Designing a minibinder against a DUF952 domain-containing protein

This site asks a binder to handle three kinds of chemistry at once: a cluster of arginines, an aromatic patch beside a proline-rich loop, and an acidic edge. Charges need partners, nonpolar surfaces need cover, and any polar group that is buried needs a substitute for the water it loses.

Target sequence: MIYHVVPLAEWTADPDRPYAPASLADDGFVHCSPDEPTTLAVVNAFYRTAPRPLLALVLDESRLTAPLKWERAAPAPPPGVPTGTPFPHVHGPLDRDAVTSVKEVCFDERNRATGLRDTPPGKVGCRLDPGA

Starting binder: MSERRRRRRELLERMMEYLMEMEELLKEAGDYNEDIREDIEEARDIVQWFMSYPPTPSYFRLFRERFRSFQEVLEEHLERVLRSQ

Structure prediction before any mutation:
């Protein structure tokens, strides 16, 4: 299972077509992450001000039709991710039926990503408390 | 595209100078807000990271947007601190 971060509005904008984020044109691939902690690190580095709700798509690699390559992070891994951790890059649009579940990124009052929460179909809008 | 790389490096250098200057201004104003200090440190770490490991265009664009938003937060905070003495 690999993870892709996307705002809800972007994910739902053209639902009848394979999903092709701007990074595919700009960078040559779709950025994905290998696990939930790494996904949160990516969100905190790059997506704290992205439009919300912010989703983490859970992808079944075997359902992807575009090439999946495990490559060095681009850029280097974000803070908190071990140096040398390979990152999954999908070199083409994402098949929507490769999504096995949709999680919502939850943020605390300082806009830091604190967790991923499973979302029932059609329901989005969780907020995880920091815990105590 | 060495011209794009030079412009990106220059922008990163300006971001670093801005963060250092803002940190100094807040210190001179007597503000030691821990949350603001931590957010400045995080931004500085990412700028240094990108100077060492150039980002992809899409990730750099996301960071620039985040940085502009953070500049507004910092400037509004500094104004508030200076007004309150």
């Amino acid at each position: 299972m690999i993870y892709h971060v996307v705002p809800l509005a972007e994910w739902t904008a053209d639902p009848d077509r394979p999903y092709a984020p701007a990074s595919l044109a700009d960078d040559g691939f779709v950025h994905c992450s290998p696990d939930e902690p790494t996904t949160l690190a990516v969100v905190n580095a790059f997506y704290r001000t992205a439009p919300r709700p912010l989703l983490a798509l859970v992808l079944d690699e075997s359902r992807l039709t575009a090439p999946l390559k495990w490559e060095r992070a681009a850029p280097a891994p974000p803070p908190g991710v071990p140096t040398g951790t390979p990152f999954p890059h999908v070199h083409g649009p994402l098949d929507r039926d490769a999504v096995t579940s949709v999680k919502e990124v939850c943020f605390d009052e300082r806009n830091r990503a604190t967790g991923l929460r499973d979302t029932p179909p059609g329901k989005v809008g969780c907020r995880l408390d920091p815990g105590a | 595209m060495s011209e794009r790389r030079r412009r990106r490096r220059e922008l990163l250098e300006r971001m670093m100078e801005y963060l250092m200057e803002m940190e100094e201004l807040l210190k001179e104003a007597g503000d030691y807000n821990e949350d603001i200090r931590e957010d400045i440190e995080e931004a500085r770490d990412i700028v240094q990271w990108f100077m060492s490991y150039p980002p992809t265009p899409s990730y750099f664009r996301l960071f620039r947007e985040r940085f502009r938003s953070f500049q507004e937060v910092l400037e509004e905070h500094l104004e508030r601190v200076l007004r309150s003495q």

The helical binder begins with the acidic D35, E38, D39 and E42 of helix 2 facing the target's R48, R110 and R112. Its W49, F50, Y59 and L62 gather around the target's F46, while S58 and R61 meet the target's D27 and D26, respectively. All structures and binding changes described here are computed predictions, not experimental observations. Each round makes replacements in the best design so far, called the reference.

Round 1. As far as binding the target goes, D35S + L62S is predicted to be highly detrimental. In the reference, D35 forms a salt bridge and a backbone hydrogen bond with the target's R110, and L62, on helix 3, rests against the target's F46 and Y47. The variant cannot be placed reliably on the target. Two small serines give up both a charge and a hydrophobic surface, and either loss could be responsible.

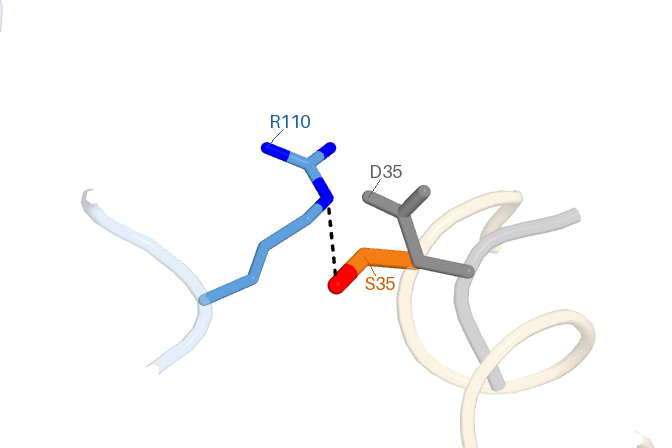
D35S near the target's R110, with the old side chain gray, the new one orange and target residues blue. Dashes in these pictures mark polar contacts in a single prediction; the text follows the consensus of the predictions, so the two can differ.

Round 2. In silico, E42W should lower affinity sharply. E42, on helix 2, pairs with both R48 and R112 of the target, and with tryptophan there no dependable binding arrangement emerges. A bulky, neutral ring is presumably a poor substitute for a carboxylate between two positive charges.

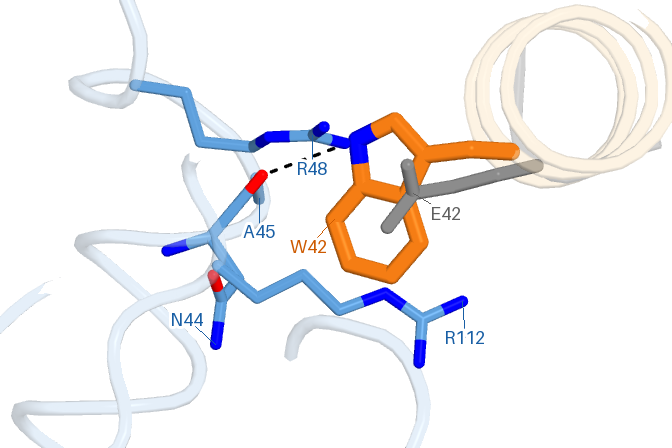
E42W with the target's N44, A45, R48 and R112.

Round 3. If T56V were made, binding would probably be improved. T56, in the loop before helix 3, hydrogen-bonds to the target's D27 and lies against its H31 and A74, whereas valine only grazes D27 and H31. Elsewhere, the binder's Y53 gains contact with A74, S58 with H31 and Y59 with V42, while W49 and P55 leave the target's P75. Exchanging a hydroxyl for a methyl may let the region settle more favorably. This design becomes the reference.

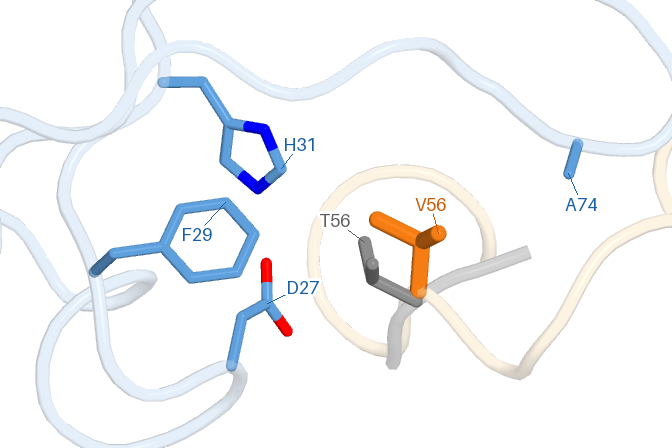
T56V with the target's D27, F29, H31 and A74.

Round 4. Against the target, P57L is predicted to perform on par with the reference. The proline at the start of helix 3 hardly reaches the target's D26 and D27. Leucine leans on D26, and its backbone, which now has an amide hydrogen, bonds to D27. These additions apparently bring no net benefit, and proline stays.

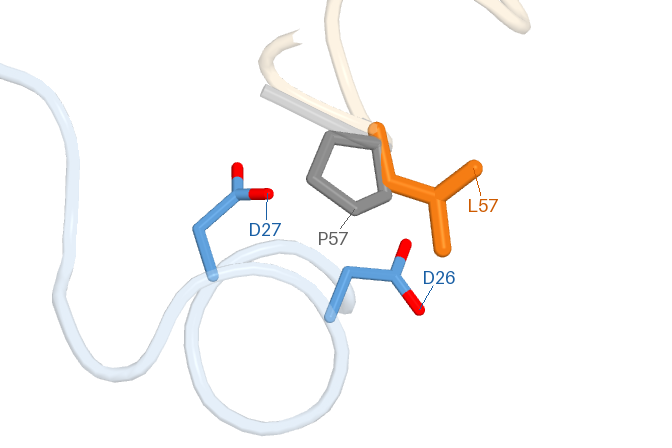
P57L with the target's D26 and D27.

Round 5. With R66Q, binding is expected to increase relative to the reference. R66, on helix 3, holds a positive charge close to the target's R48. Glutamine hydrogen-bonds to the target backbone at A45, Y47 and R48, and fits against F46 and R48. The likely gain is twofold: a repulsion disappears, and a neutral amide, able to donate and accept hydrogen bonds, finds partners. The reference now carries T56V + R66Q.

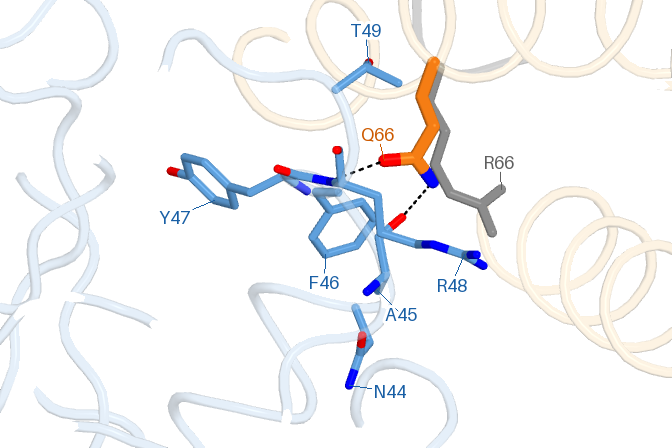
R66Q with the target's N44, A45, F46, Y47, R48 and T49.

Round 6. In the event of S58I + Y59F, affinity will probably decrease. On helix 3, isoleucine keeps serine's contact with the target's S23 but loses both its side-chain and backbone hydrogen bonds to D27. Phenylalanine retains tyrosine's contacts with the target's H31, V42, F46 and Y47. That points toward position 58, although a cost from removing the tyrosine hydroxyl cannot be excluded. Neither replacement is kept.

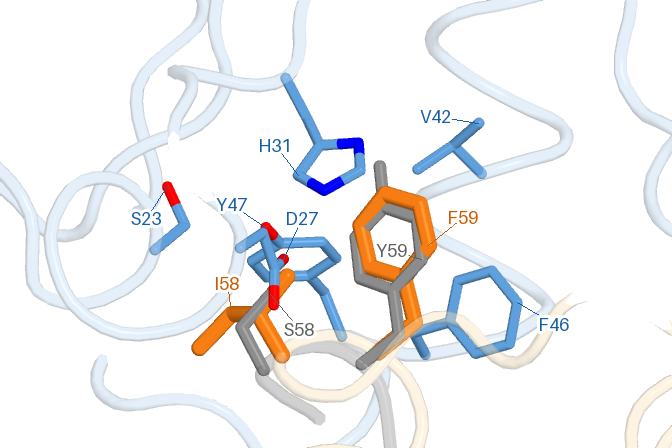
S58I + Y59F with the target's S23, D27, H31, V42, F46 and Y47.

Round 7. For binding, S58G is predicted to be detrimental. Glycine preserves the backbone hydrogen bond to the target's D27, but the side-chain bond and the contact with its S23 are gone. This single replacement suggests that the serine side chain itself matters, plausibly because a small hydroxyl suits the neighboring carboxylate. Glycine may also loosen the helix.

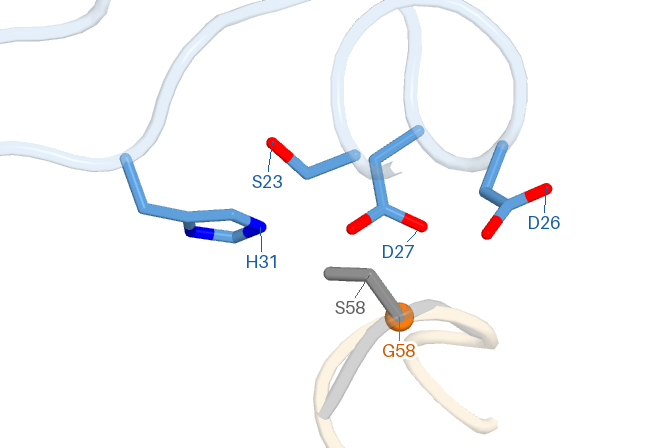
S58G with the target's S23, D26, D27 and H31.

Round 8. In silico, D35E + Y59H should weaken binding substantially. Glutamate still touches the target's R110, but without aspartate's salt bridge. Histidine keeps the target's H31 and F46 while losing V42 and Y47, and a new contact between the binder's W49 and the target's A76 does not compensate. The smaller, more polar ring may fill the aromatic patch poorly, but this pair alone cannot apportion the damage.

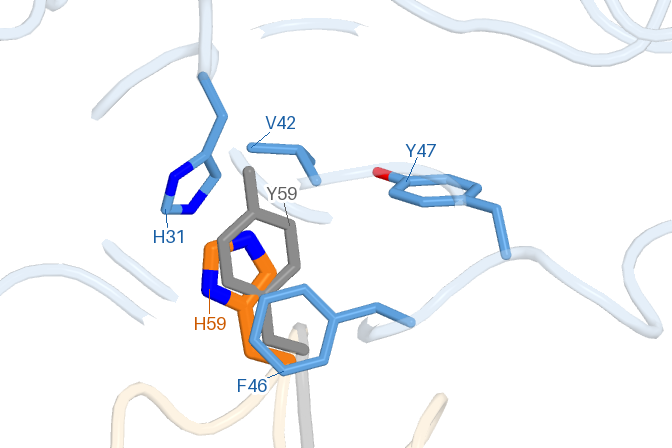
Y59H with the target's H31, V42, F46 and Y47.

Round 9. If F50H + Q66R were made, binding would probably be severely compromised. F50, on helix 2, packs against the target's F46, which histidine scarcely reaches. Arginine at 66 hydrogen-bonds to the target backbone at N44 and A45 and touches T49, but restores the positive charge beside R48. The binder's Y59 also loses the target's Y47. Round 5 already argues against this arginine, so the histidine's share is uncertain.

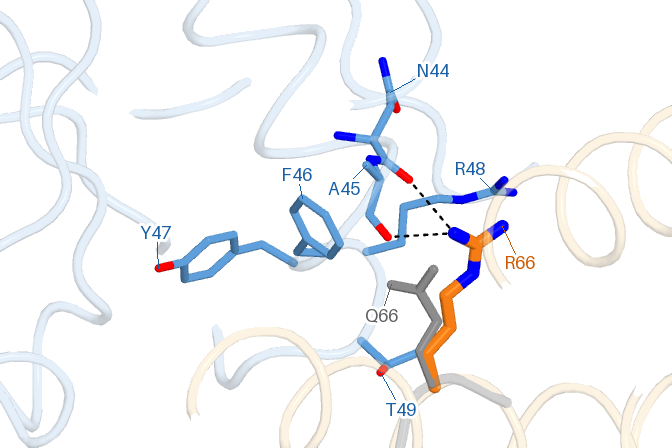
Q66R with the target's N44, A45, F46, Y47, R48 and T49.

Round 10. Against the target, F50D + S58M is predicted to perform far worse than the reference. Aspartate abandons the target's F46 and finds no lasting partner. Methionine lies against the target's S23 and H31 but makes neither of serine's hydrogen bonds to D27. An aromatic contact and a polar anchor vanish together, and both could contribute.

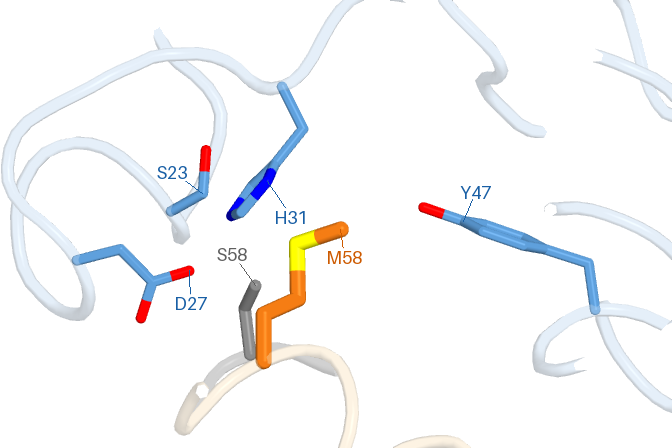
S58M with the target's S23, D27, H31 and Y47.

Round 11. Once F63K is introduced, binding is expected to fall steeply. F63, on helix 3, only brushes the target's A45 and F46, while lysine hydrogen-bonds to the A45 backbone and rests on F46. Yet three binder residues on helix 2 lose target partners: D39 its salt bridge to R48, D45 its contact with P79, and I46 its contact with A45. The phenylalanine may support the binder's helix packing, which would explain why a residue with so little direct contact matters.

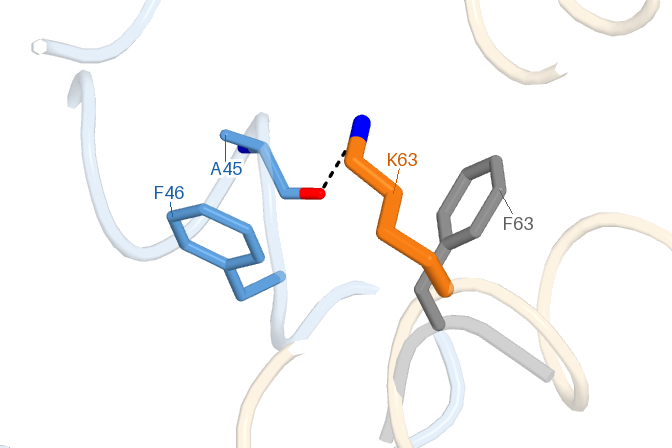
F63K with the target's A45 and F46.

Round 12. In the event of D35E alone, affinity will probably stay put. The longer acid keeps the salt bridge and packing with the target's R110 and adds a backbone hydrogen bond. Either carboxylate seems to serve, and aspartate is retained. This makes Y59H the likelier cause of the loss in round 8.

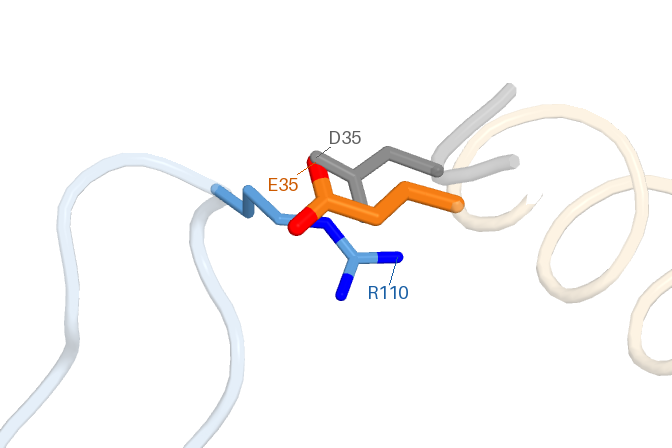
D35E with the target's R110.

Round 13. As for F50D alone, it is predicted to be highly detrimental to binding. Contact with the target's F46 again disappears from this position, and the binder's D39, D45 and I46 lose the same partners as in round 11. New contacts, including the binder's P55 against F46, do not make up for it. A short, charged side chain seems ill suited to covering an aromatic ring, and this replacement suffices for a large loss without S58M.

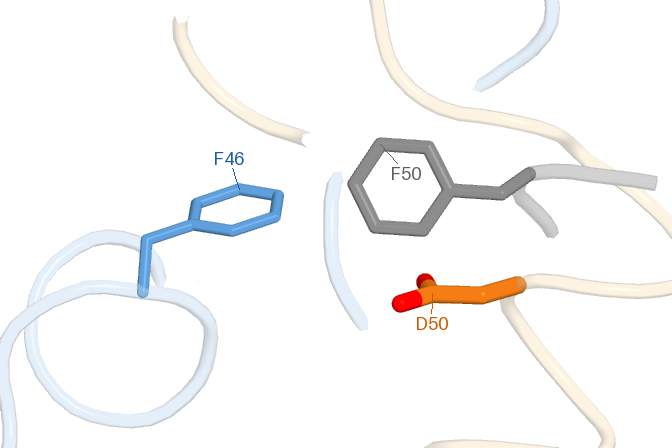
F50D with the target's F46.

Round 14. In silico, Q66I should reduce affinity. Isoleucine packs against the target's F46 and T49 but cannot reproduce glutamine's hydrogen bonds to the target backbone. The binder's D45 also loses the target's P79. Since isoleucine is neutral too, glutamine's advantage probably extends beyond avoiding repulsion to satisfying those backbone groups.

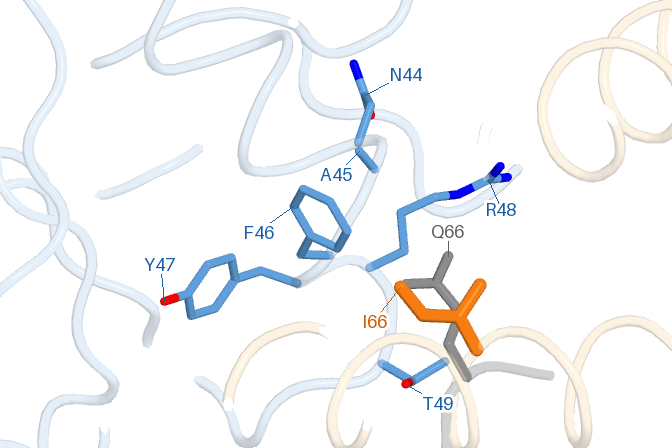
Q66I with the target's N44, A45, F46, Y47, R48 and T49.

Round 15. If E38Q were made, binding would probably be essentially untouched. The amide gives up glutamate's salt bridge and makes only glancing contact with the target's R110. The binder's D35 and D39 are also placed to pair with that arginine, which may make this charge dispensable. With nothing gained, E38 stays.

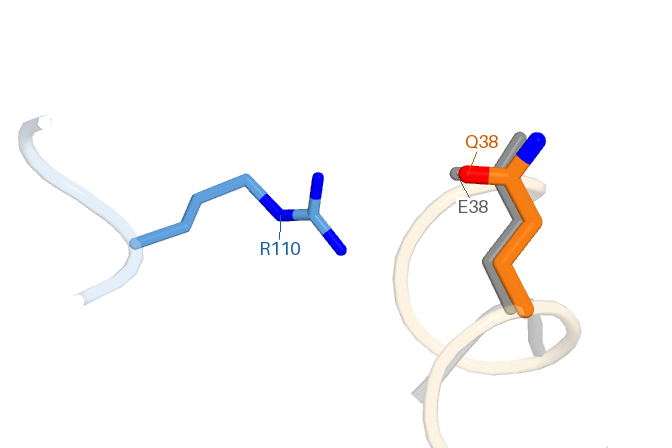
E38Q with the target's R110.

Round 16. Against the target, Y53I + P54A is predicted to outperform the reference. Both positions lie in the loop after helix 2. Tyrosine packs on the target's A74 and P75, whereas isoleucine merely skims A74, P75 and A76, and alanine loses proline's faint contact with A74. These contacts do not explain the gain. The loop may adopt a more comfortable shape, but neither replacement can be credited separately. Both enter the reference.

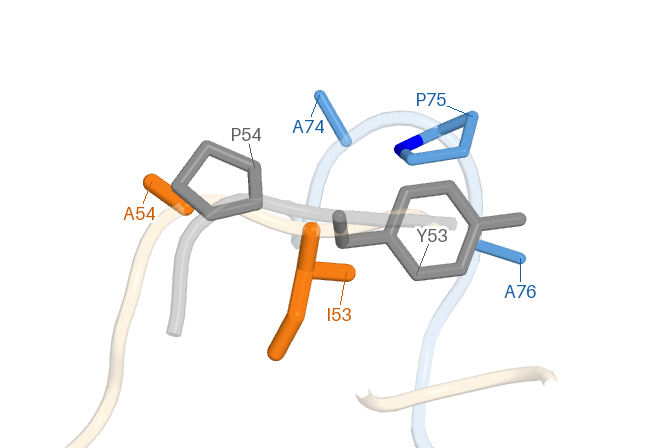
Y53I + P54A with the target's A74, P75 and A76.

Round 17. With E23R + P57L, binding is expected to decrease. Binder position 23, on helix 1, has no persistent target contact with either side chain, and leucine makes the same contacts with the target's D26 and D27 as in round 4. The charge reversal could disturb the binder or make it less attractive to the target's arginines. However, the loop has changed since P57L proved neutral, so the cause remains open. The pair is dropped.

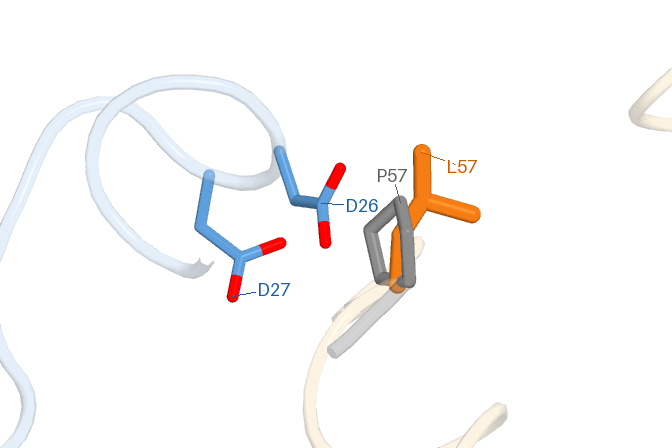
P57L with the target's D26 and D27.

Round 18. In the event of I53L, affinity will probably drop. Leucine packs against the target's A74 and P75, as tyrosine did, where isoleucine makes only light contact. Closer contact here evidently need not help. Isoleucine's branching near the backbone may suit the loop better, and it is retained.

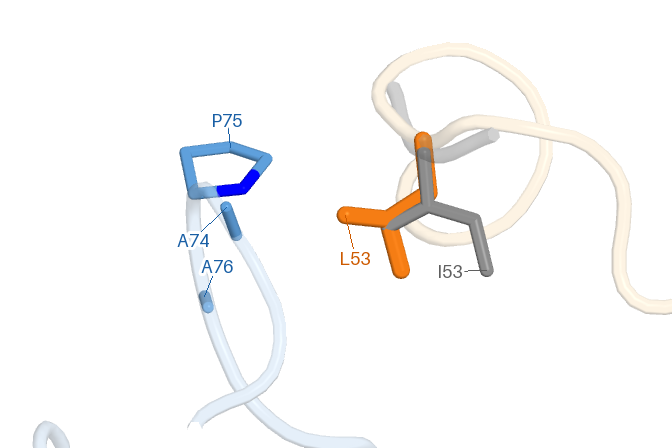
I53L with the target's A74, P75 and A76.

The best design is the one from round 16, carrying Y53I + P54A + T56V + R66Q. Its interface is modelled with confidence, and it is predicted to bind far better than the start.

Final binder: MSERRRRRRELLERMMEYLMEMEELLKEAGDYNEDIREDIEEARDIVQWFMSIAPVPSYFRLFREQFRSFQEVLEEHLERVLRSQ

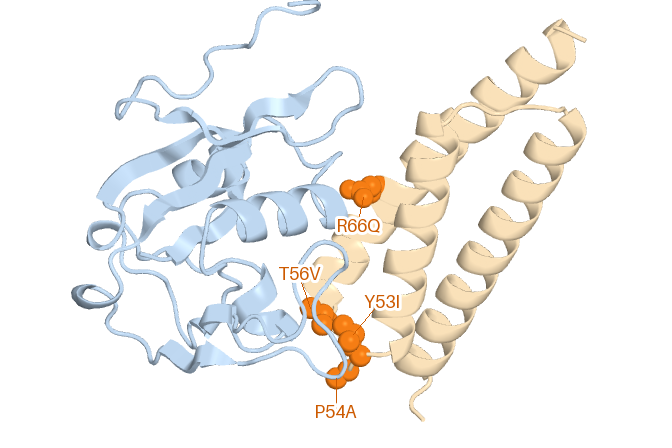
The final complex, with the target pale blue, the binder pale orange and side chains that differ from the start as orange spheres.

The predictions favor a hydrophobic center around the target's F46, with phenylalanine at binder position 50 and probably a large aromatic at 59. The binder's L62 and W49 complete that cover, with W49 extending along the target's proline-rich loop, though L62 is never changed alone and W49 is untested. F63 appears to support the arrangement. Charge at 50 or 63 is strongly disfavored.

Around this center, the predictions favor matched polar groups: serine at 58 for the target's D27, and glutamine at 66 for the backbone near its R48, in preference to arginine or isoleucine. The target's arginines call for an acidic helix face, with glutamate preferred over a bulky ring at 42, either acid acceptable at 35, and the charge at 38 optional. In the binder's loop, the favored combination is I53, A54 and V56, all nonpolar and making little direct contact, so enlarging or reshaping them simply to touch more of the target is no assurance of better predicted binding.